The starting design is a nanobody modelled against an anti-sigma factor antagonist from Flavobacteriales. Every structure and every effect on binding described here comes from computation, not measurement.

The target sequence is: MNLKFSTIIEGDCSIVMLSGKILSDGDIEGLSNHIDQLTNWKVIFDLSQLSHINSSGISVFVKTMTKCRINHGDLMITNPNKMISQLFEITKMNEVFTIQNSNEAALNQFK

The starting nanobody is: EVQLVESGGGLVQAGGSLRLSCVASGIDISDDLSAWYRQPPGNERDWVATILEGLPMYADSVKGRFTVSRDNAKNTLYLQMNSLEPEDTATYYCWDLDEDIWGQGTLVTVSS

Residues are numbered sequentially along each chain, not by an antibody scheme. The binder sits against a largely helical surface. Its CDR1 residue Leu33 makes a backbone hydrogen bond to target Ser55 and rests on target Ile58 and Thr91. In CDR2, Leu52 lies against target Ile58 and Ser59, Glu53 reaches target Ser59 and Lys63, and Met57 covers target Lys92, Met93 and Val96. In CDR3, Trp95 meets target Thr91, Leu97 meets target Leu87, and Asp98 hydrogen-bonds to target Ser55. Framework residues Tyr37 and Trp47 touch target Ile90 and Lys92, respectively.

Each trial mutates the binder's parent sequence, meaning the best design so far, and is compared with it.

Is Leu52→Ile + Trp95→Gln predicted to weaken or strengthen binding? It weakens it greatly, leaving no reliable pose. In the parent, Leu52 lies against target Ile58 and Ser59, and Trp95 against target Thr91. Isoleucine branches closer to the backbone, while glutamine replaces a broad ring with a polar amide. Either could spoil the fit, and the parent stays.

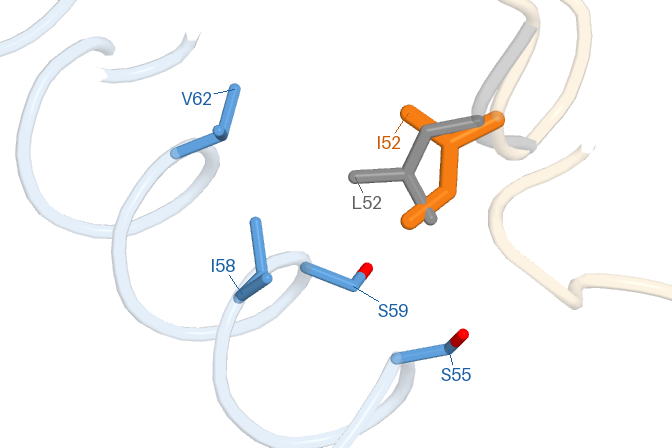
Leu52→Ile laid onto the parent's pose near target Ile58 and Ser59, with the old side chain gray, the new one orange and target residues blue. Each close-up shows one of several predicted models, with close polar atoms joined by dashes; the discussion ignores those that don't recur across predictions.

How does predicted binding shift, if at all, with Leu52→Pro + Glu53→Leu? It shifts sharply downward, and the binder has no dependable placement. Proline restricts the CDR2 backbone and has less reach toward target Ile58. Leucine cannot reproduce Glu53's hydrogen bond to target Ser59 or its salt bridge with target Lys63. This trial cannot separate the two effects.

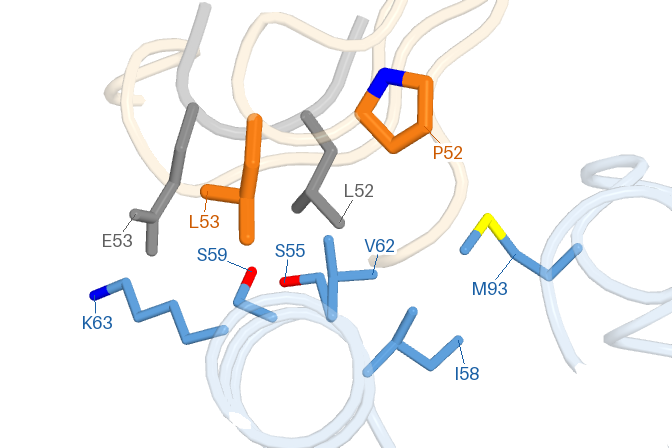
Leu52→Pro + Glu53→Leu, shown with target Ile58, Ser59 and Lys63.

Does Leu55→Phe + Asp100→Gln help or hurt in the prediction? It helps. In CDR3, Asp100 has no stable contact, whereas Gln100 rests on target Leu87, perhaps because a longer, uncharged side chain suits that nonpolar neighbor. In CDR2, Leu55 grazes target Val62, and Phe55 finds no lasting partner.

Elsewhere, binder Thr50 gains a hydrogen bond to the backbone of target Thr91, Trp95 reaches target Leu87, and Leu97 meets target Asn54, although Asp98 loses its packing against target Ser55. Both mutations enter the parent sequence and share the credit.

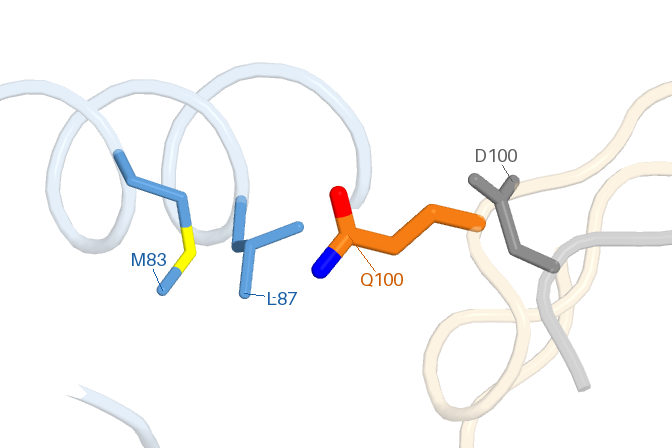
Asp100→Gln, shown with target Met83 and Leu87.

Is Met57→Trp + Trp95→His expected to be harmful or helpful? Very harmful, apparently, with no trustworthy pose. The parent's flexible Met57 lies on target Lys92 and Val96, where a rigid double ring may be awkward. Its Trp95 spans target Leu87, Ile90 and Thr91, a patch that the smaller, more polar histidine would probably cover less well.

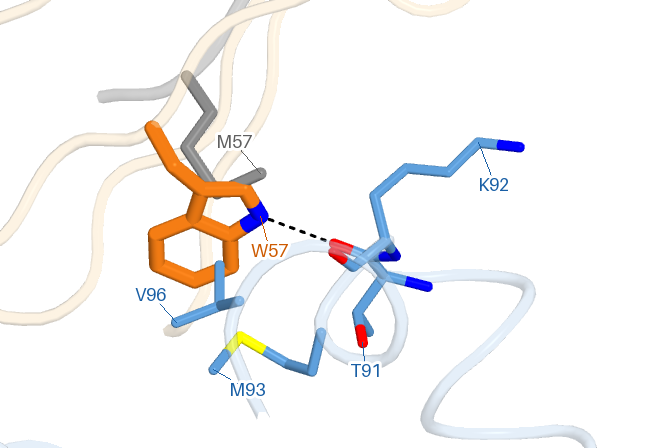
Met57→Trp, shown with target Lys92, Met93 and Val96.

Rank Asp32→His + Pro56→Ile against the parent sequence: which is predicted to bind more strongly? The variant appears stronger. Binder position 32, in CDR1, only brushes target Ser55 before and after, and position 56, in CDR2, has no stable contact in either form, so direct contacts do not explain the gain.

Next door, however, binder Phe55 now settles on target Met93 and Val96, possibly because removing proline lets the loop adjust. Binder Asp31 also comes near target Asp25, a pairing of like charges. Both mutations are carried forward.

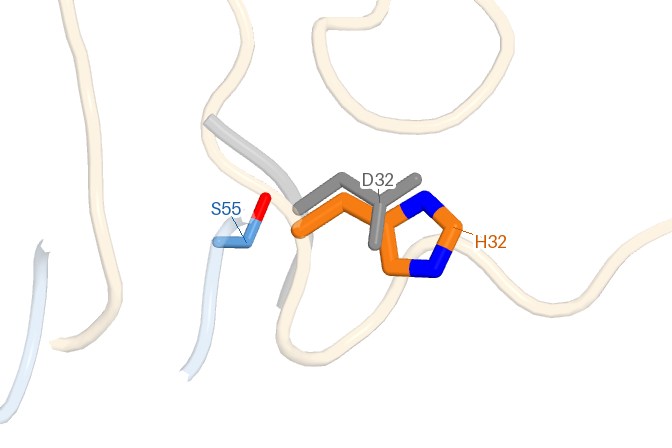
Asp32→His, shown with target Ser55.

If the His32→Asn + Leu33→Arg variant were made, would it be expected to lose grip on the target? Yes, its grip would loosen drastically, and no convincing pose emerges. His32 only skims target Ser55, but Leu33 nestles among target Ile58, Thr91 and Met93. Putting a charge into that mostly nonpolar spot is the likelier problem.

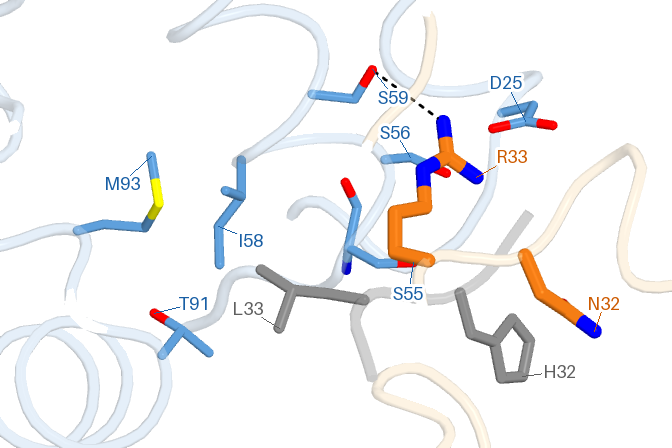
His32→Asn + Leu33→Arg, shown with target Ser55, Ile58, Thr91 and Met93.

Does Thr50→Met + Glu53→Tyr weaken or strengthen modelled binding? Neither; it is about steady. In CDR2, Met50 gives up the hydrogen bond to target Thr91 and only grazes that residue and Met93. Tyr53 leans on target Ser59 in place of glutamate's hydrogen bond and salt bridge. Binder Leu33 also loses target Met93, and binder Met57 loses target Lys92. These contacts seem dispensable, or their loss is offset, and the parent is retained.

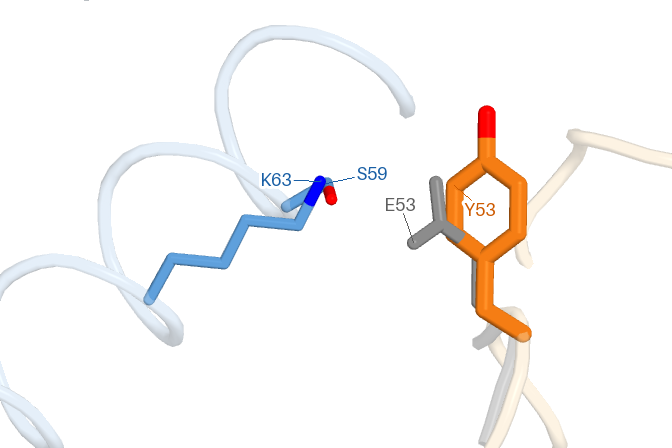
Glu53→Tyr, shown with target Ser59 and Lys63.

Which way, if any, does predicted binding move with Phe55→Ile + Leu97→Asp? It moves far downward, without a credible pose. The parent's Phe55 covers target Met93 and Val96, and its Leu97 rests on target Asn54. Isoleucine offers less surface than the ring, and aspartate adds a negative charge right beside binder Asp98. Either change could be responsible.

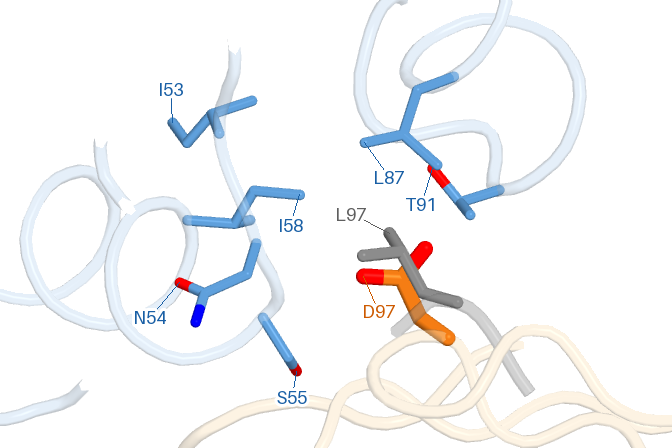
Leu97→Asp, shown with target Asn54, Ser55 and Leu87.

Would Leu33→Lys + Thr50→Tyr be expected to help or hurt? It hurts badly, and the binder's position becomes uncertain. Lysine, like arginine, brings a charge to where Leu33 meets target Ile58, Thr91 and Met93. Tyrosine removes Thr50's hydroxyl from its place by the backbone of target Thr91. Since the Met50 variant manages without that hydrogen bond, the lysine or the bulk of the ring is more suspect.

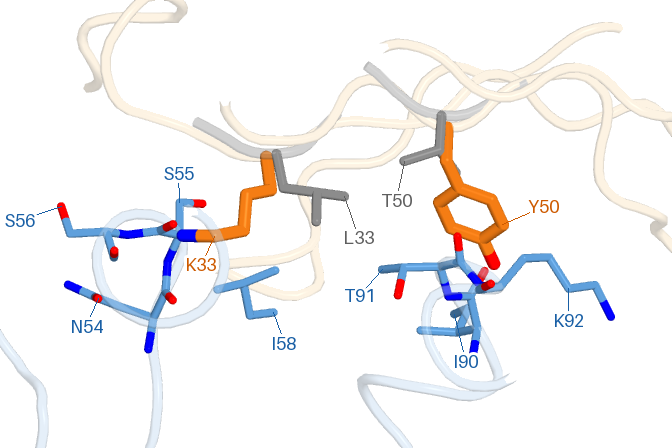
Leu33→Lys + Thr50→Tyr laid onto the parent's pose, with target Ser55, Ile58 and Thr91.

Is His32→Tyr + Asp98→Leu harmful or helpful to computed binding? Severely harmful, apparently, with no well-defined pose. His32 makes only a glancing contact with target Ser55, whereas Asp98 hydrogen-bonds to both the backbone and the side chain of that serine. Leucine's side chain can do neither, a plausible cause, although the larger ring at binder position 32 may contribute.

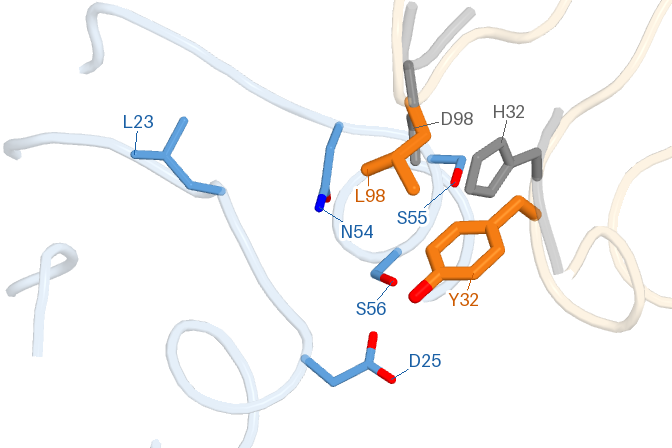
His32→Tyr + Asp98→Leu, shown with target Asp25, Asn54 and Ser55.

Set Ser30→Ala + Glu53→Gly beside the parent sequence: which has the stronger predicted binding? Neither; they look equivalent. Binder position 30, in CDR1, makes no regular contact either way. Gly53 gives up the links to target Ser59 and Lys63, while the repulsive approach of binder Asp31 to target Asp25 disappears. The effects could cancel, but this is another sign that Glu53 is optional. The parent stays.

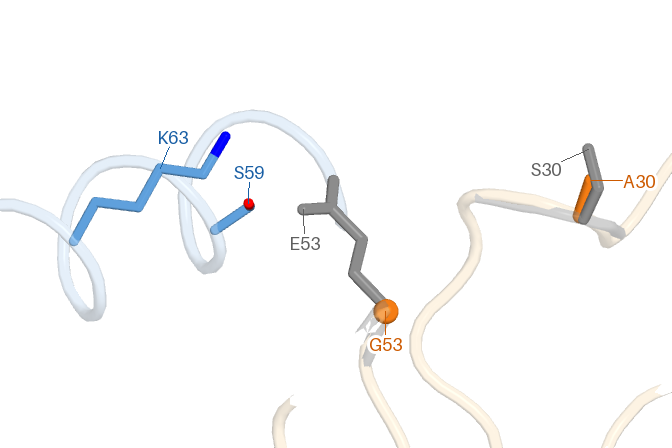
Ser30→Ala + Glu53→Gly, shown with target Ser59 and Lys63.

Would a Leu33→Phe + Asp98→Tyr variant be predicted to lose its hold? Yes, its hold would loosen greatly, leaving no dependable pose. Both parent residues hydrogen-bond to target Ser55, and both become large aromatics. Phenylalanine may crowd target Ile58 and Thr91, while tyrosine is unlikely to reproduce the compact carboxylate's bonds.

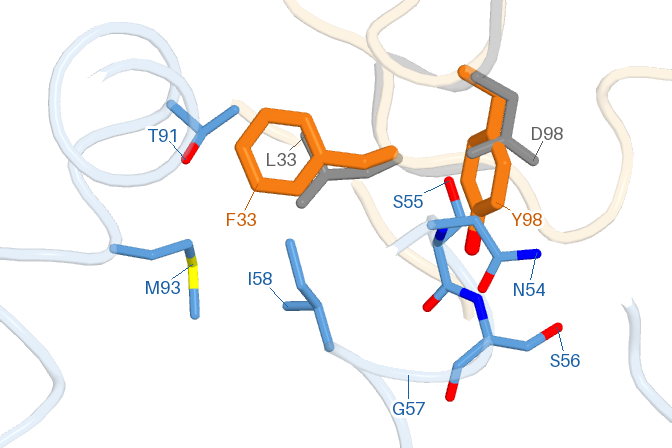
Leu33→Phe + Asp98→Tyr laid onto the parent's pose, with target Ser55, Ile58 and Thr91.

Is Asp31→Asn + Leu52→Phe expected to weaken or strengthen binding? It weakens it, though the binder still docks. Asn31 removes the like-charge pairing with target Asp25 and brushes target Ser55. Phe52 keeps target Ile58 and Ser59 and adds Ser55, while binder Leu97 gains target Ser55 and Leu87.

Binder Glu53 loses its salt bridge, but other variants tolerate that, so the contacts do not readily explain the decline. The larger ring may fit less comfortably, and the parent is kept.

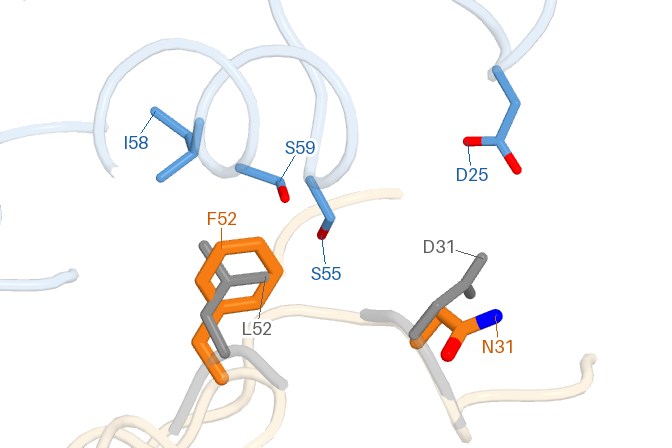
Asp31→Asn + Leu52→Phe, shown with target Asp25, Ser55, Ile58 and Ser59.

What shift, if any, is predicted for Leu52→Asn + Trp95→His? A steep downward one, with no reliable placement. Asparagine is close to leucine in size but offers target Ile58 a polar amide. Histidine again replaces the broad ring lying across target Leu87, Ile90 and Thr91. Both changes plausibly erode hydrophobic packing.

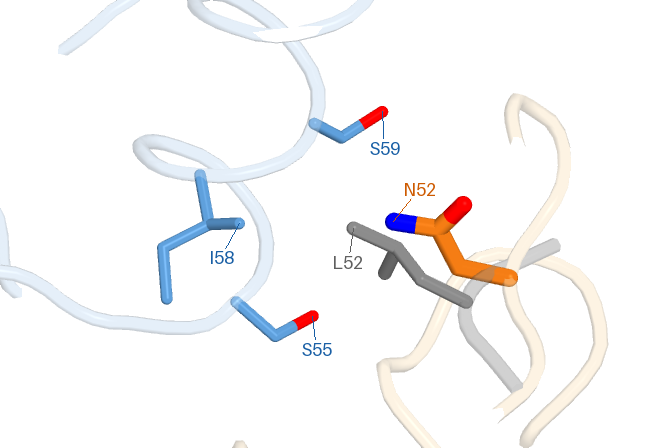
Leu52→Asn, shown with target Ser55, Ile58 and Ser59.

Does Leu33→Ile + Asp98→Ala help or hurt modelled binding? It hurts greatly, and no convincing pose is found. Isoleucine keeps the nonpolar character of Leu33 but presents a different shape to target Ile58, Thr91 and Met93. Alanine removes the carboxylate that holds target Ser55. That loss could be enough, so isoleucine's own effect remains unknown.

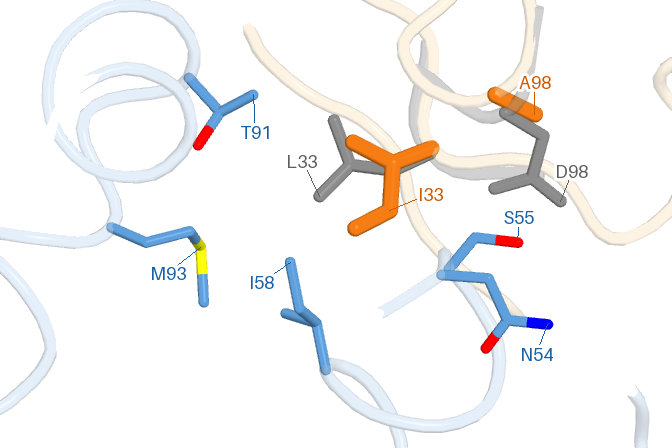
Leu33→Ile + Asp98→Ala, shown with target Ser55, Ile58, Thr91 and Met93.

Is Ser34→His + Met57→Arg predicted to be harmful or helpful? Helpful, apparently. Binder position 34, in CDR1, has no sustained contact before or after. Met57 lies on target Lys92 and Val96, whereas Arg57 keeps Val96 and forms a salt bridge with target Glu95. Binder Leu33 loses touch with target Met93. Arginine's nonpolar stem and charged tip seem well suited here, although an indirect contribution from His34 cannot be excluded. Both mutations are kept.

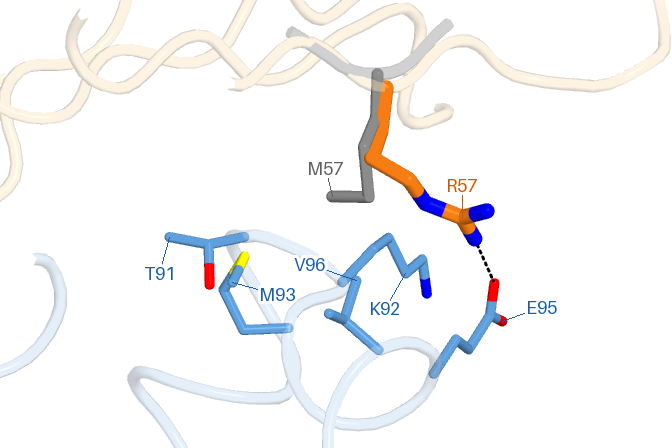
Met57→Arg, shown with target Lys92, Glu95 and Val96.

The best design overall carries Asp32→His + Ser34→His + Leu55→Phe + Pro56→Ile + Met57→Arg + Asp100→Gln. It has a confidently modelled interface and is predicted to bind far better than the start.

Its sequence is: EVQLVESGGGLVQAGGSLRLSCVASGIDISDHLHAWYRQPPGNERDWVATILEGFIRYADSVKGRFTVSRDNAKNTLYLQMNSLEPEDTATYYCWDLDEQIWGQGTLVTVSS

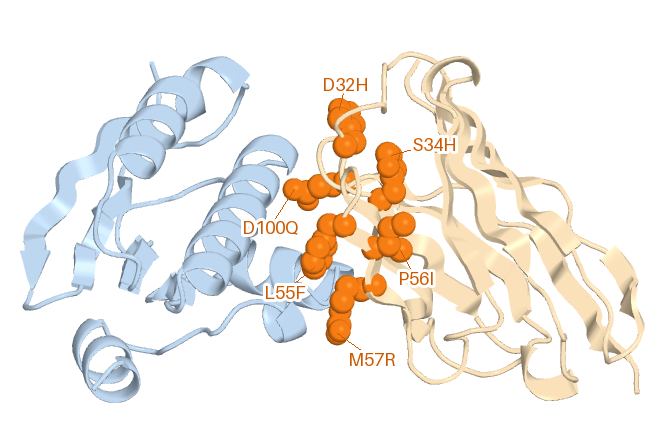
The whole final complex, with the target pale blue, the binder pale orange and the side chains that differ from the start as orange spheres.

So what does this target want from a binder? The predictions favor a small hydrogen-bond acceptor, Asp98, facing target Ser55, and medium-sized nonpolar side chains, Leu33 and Leu52, around target Ile58. They favor a broad aromatic, Trp95, across target Leu87, Ile90 and Thr91, with the framework's Tyr37 and Trp102 also on target Ile90, and Trp47 on target Lys92.

Around that core, the best design places aromatic Phe55 on target Val62, Met93 and Val96, positive Arg57 by target Glu95, uncharged Gln100 on target Leu87, and Leu97 on target Asn54. Binder Glu53 and Thr50 appear more negotiable, despite their polar bonds.

Because all mutations come in pairs, each preference is an inference. With that caution, the predictions argue against charge or extra bulk at binder position 33, reshaping Leu52, shrinking Trp95, or giving up the carboxylate of Asp98.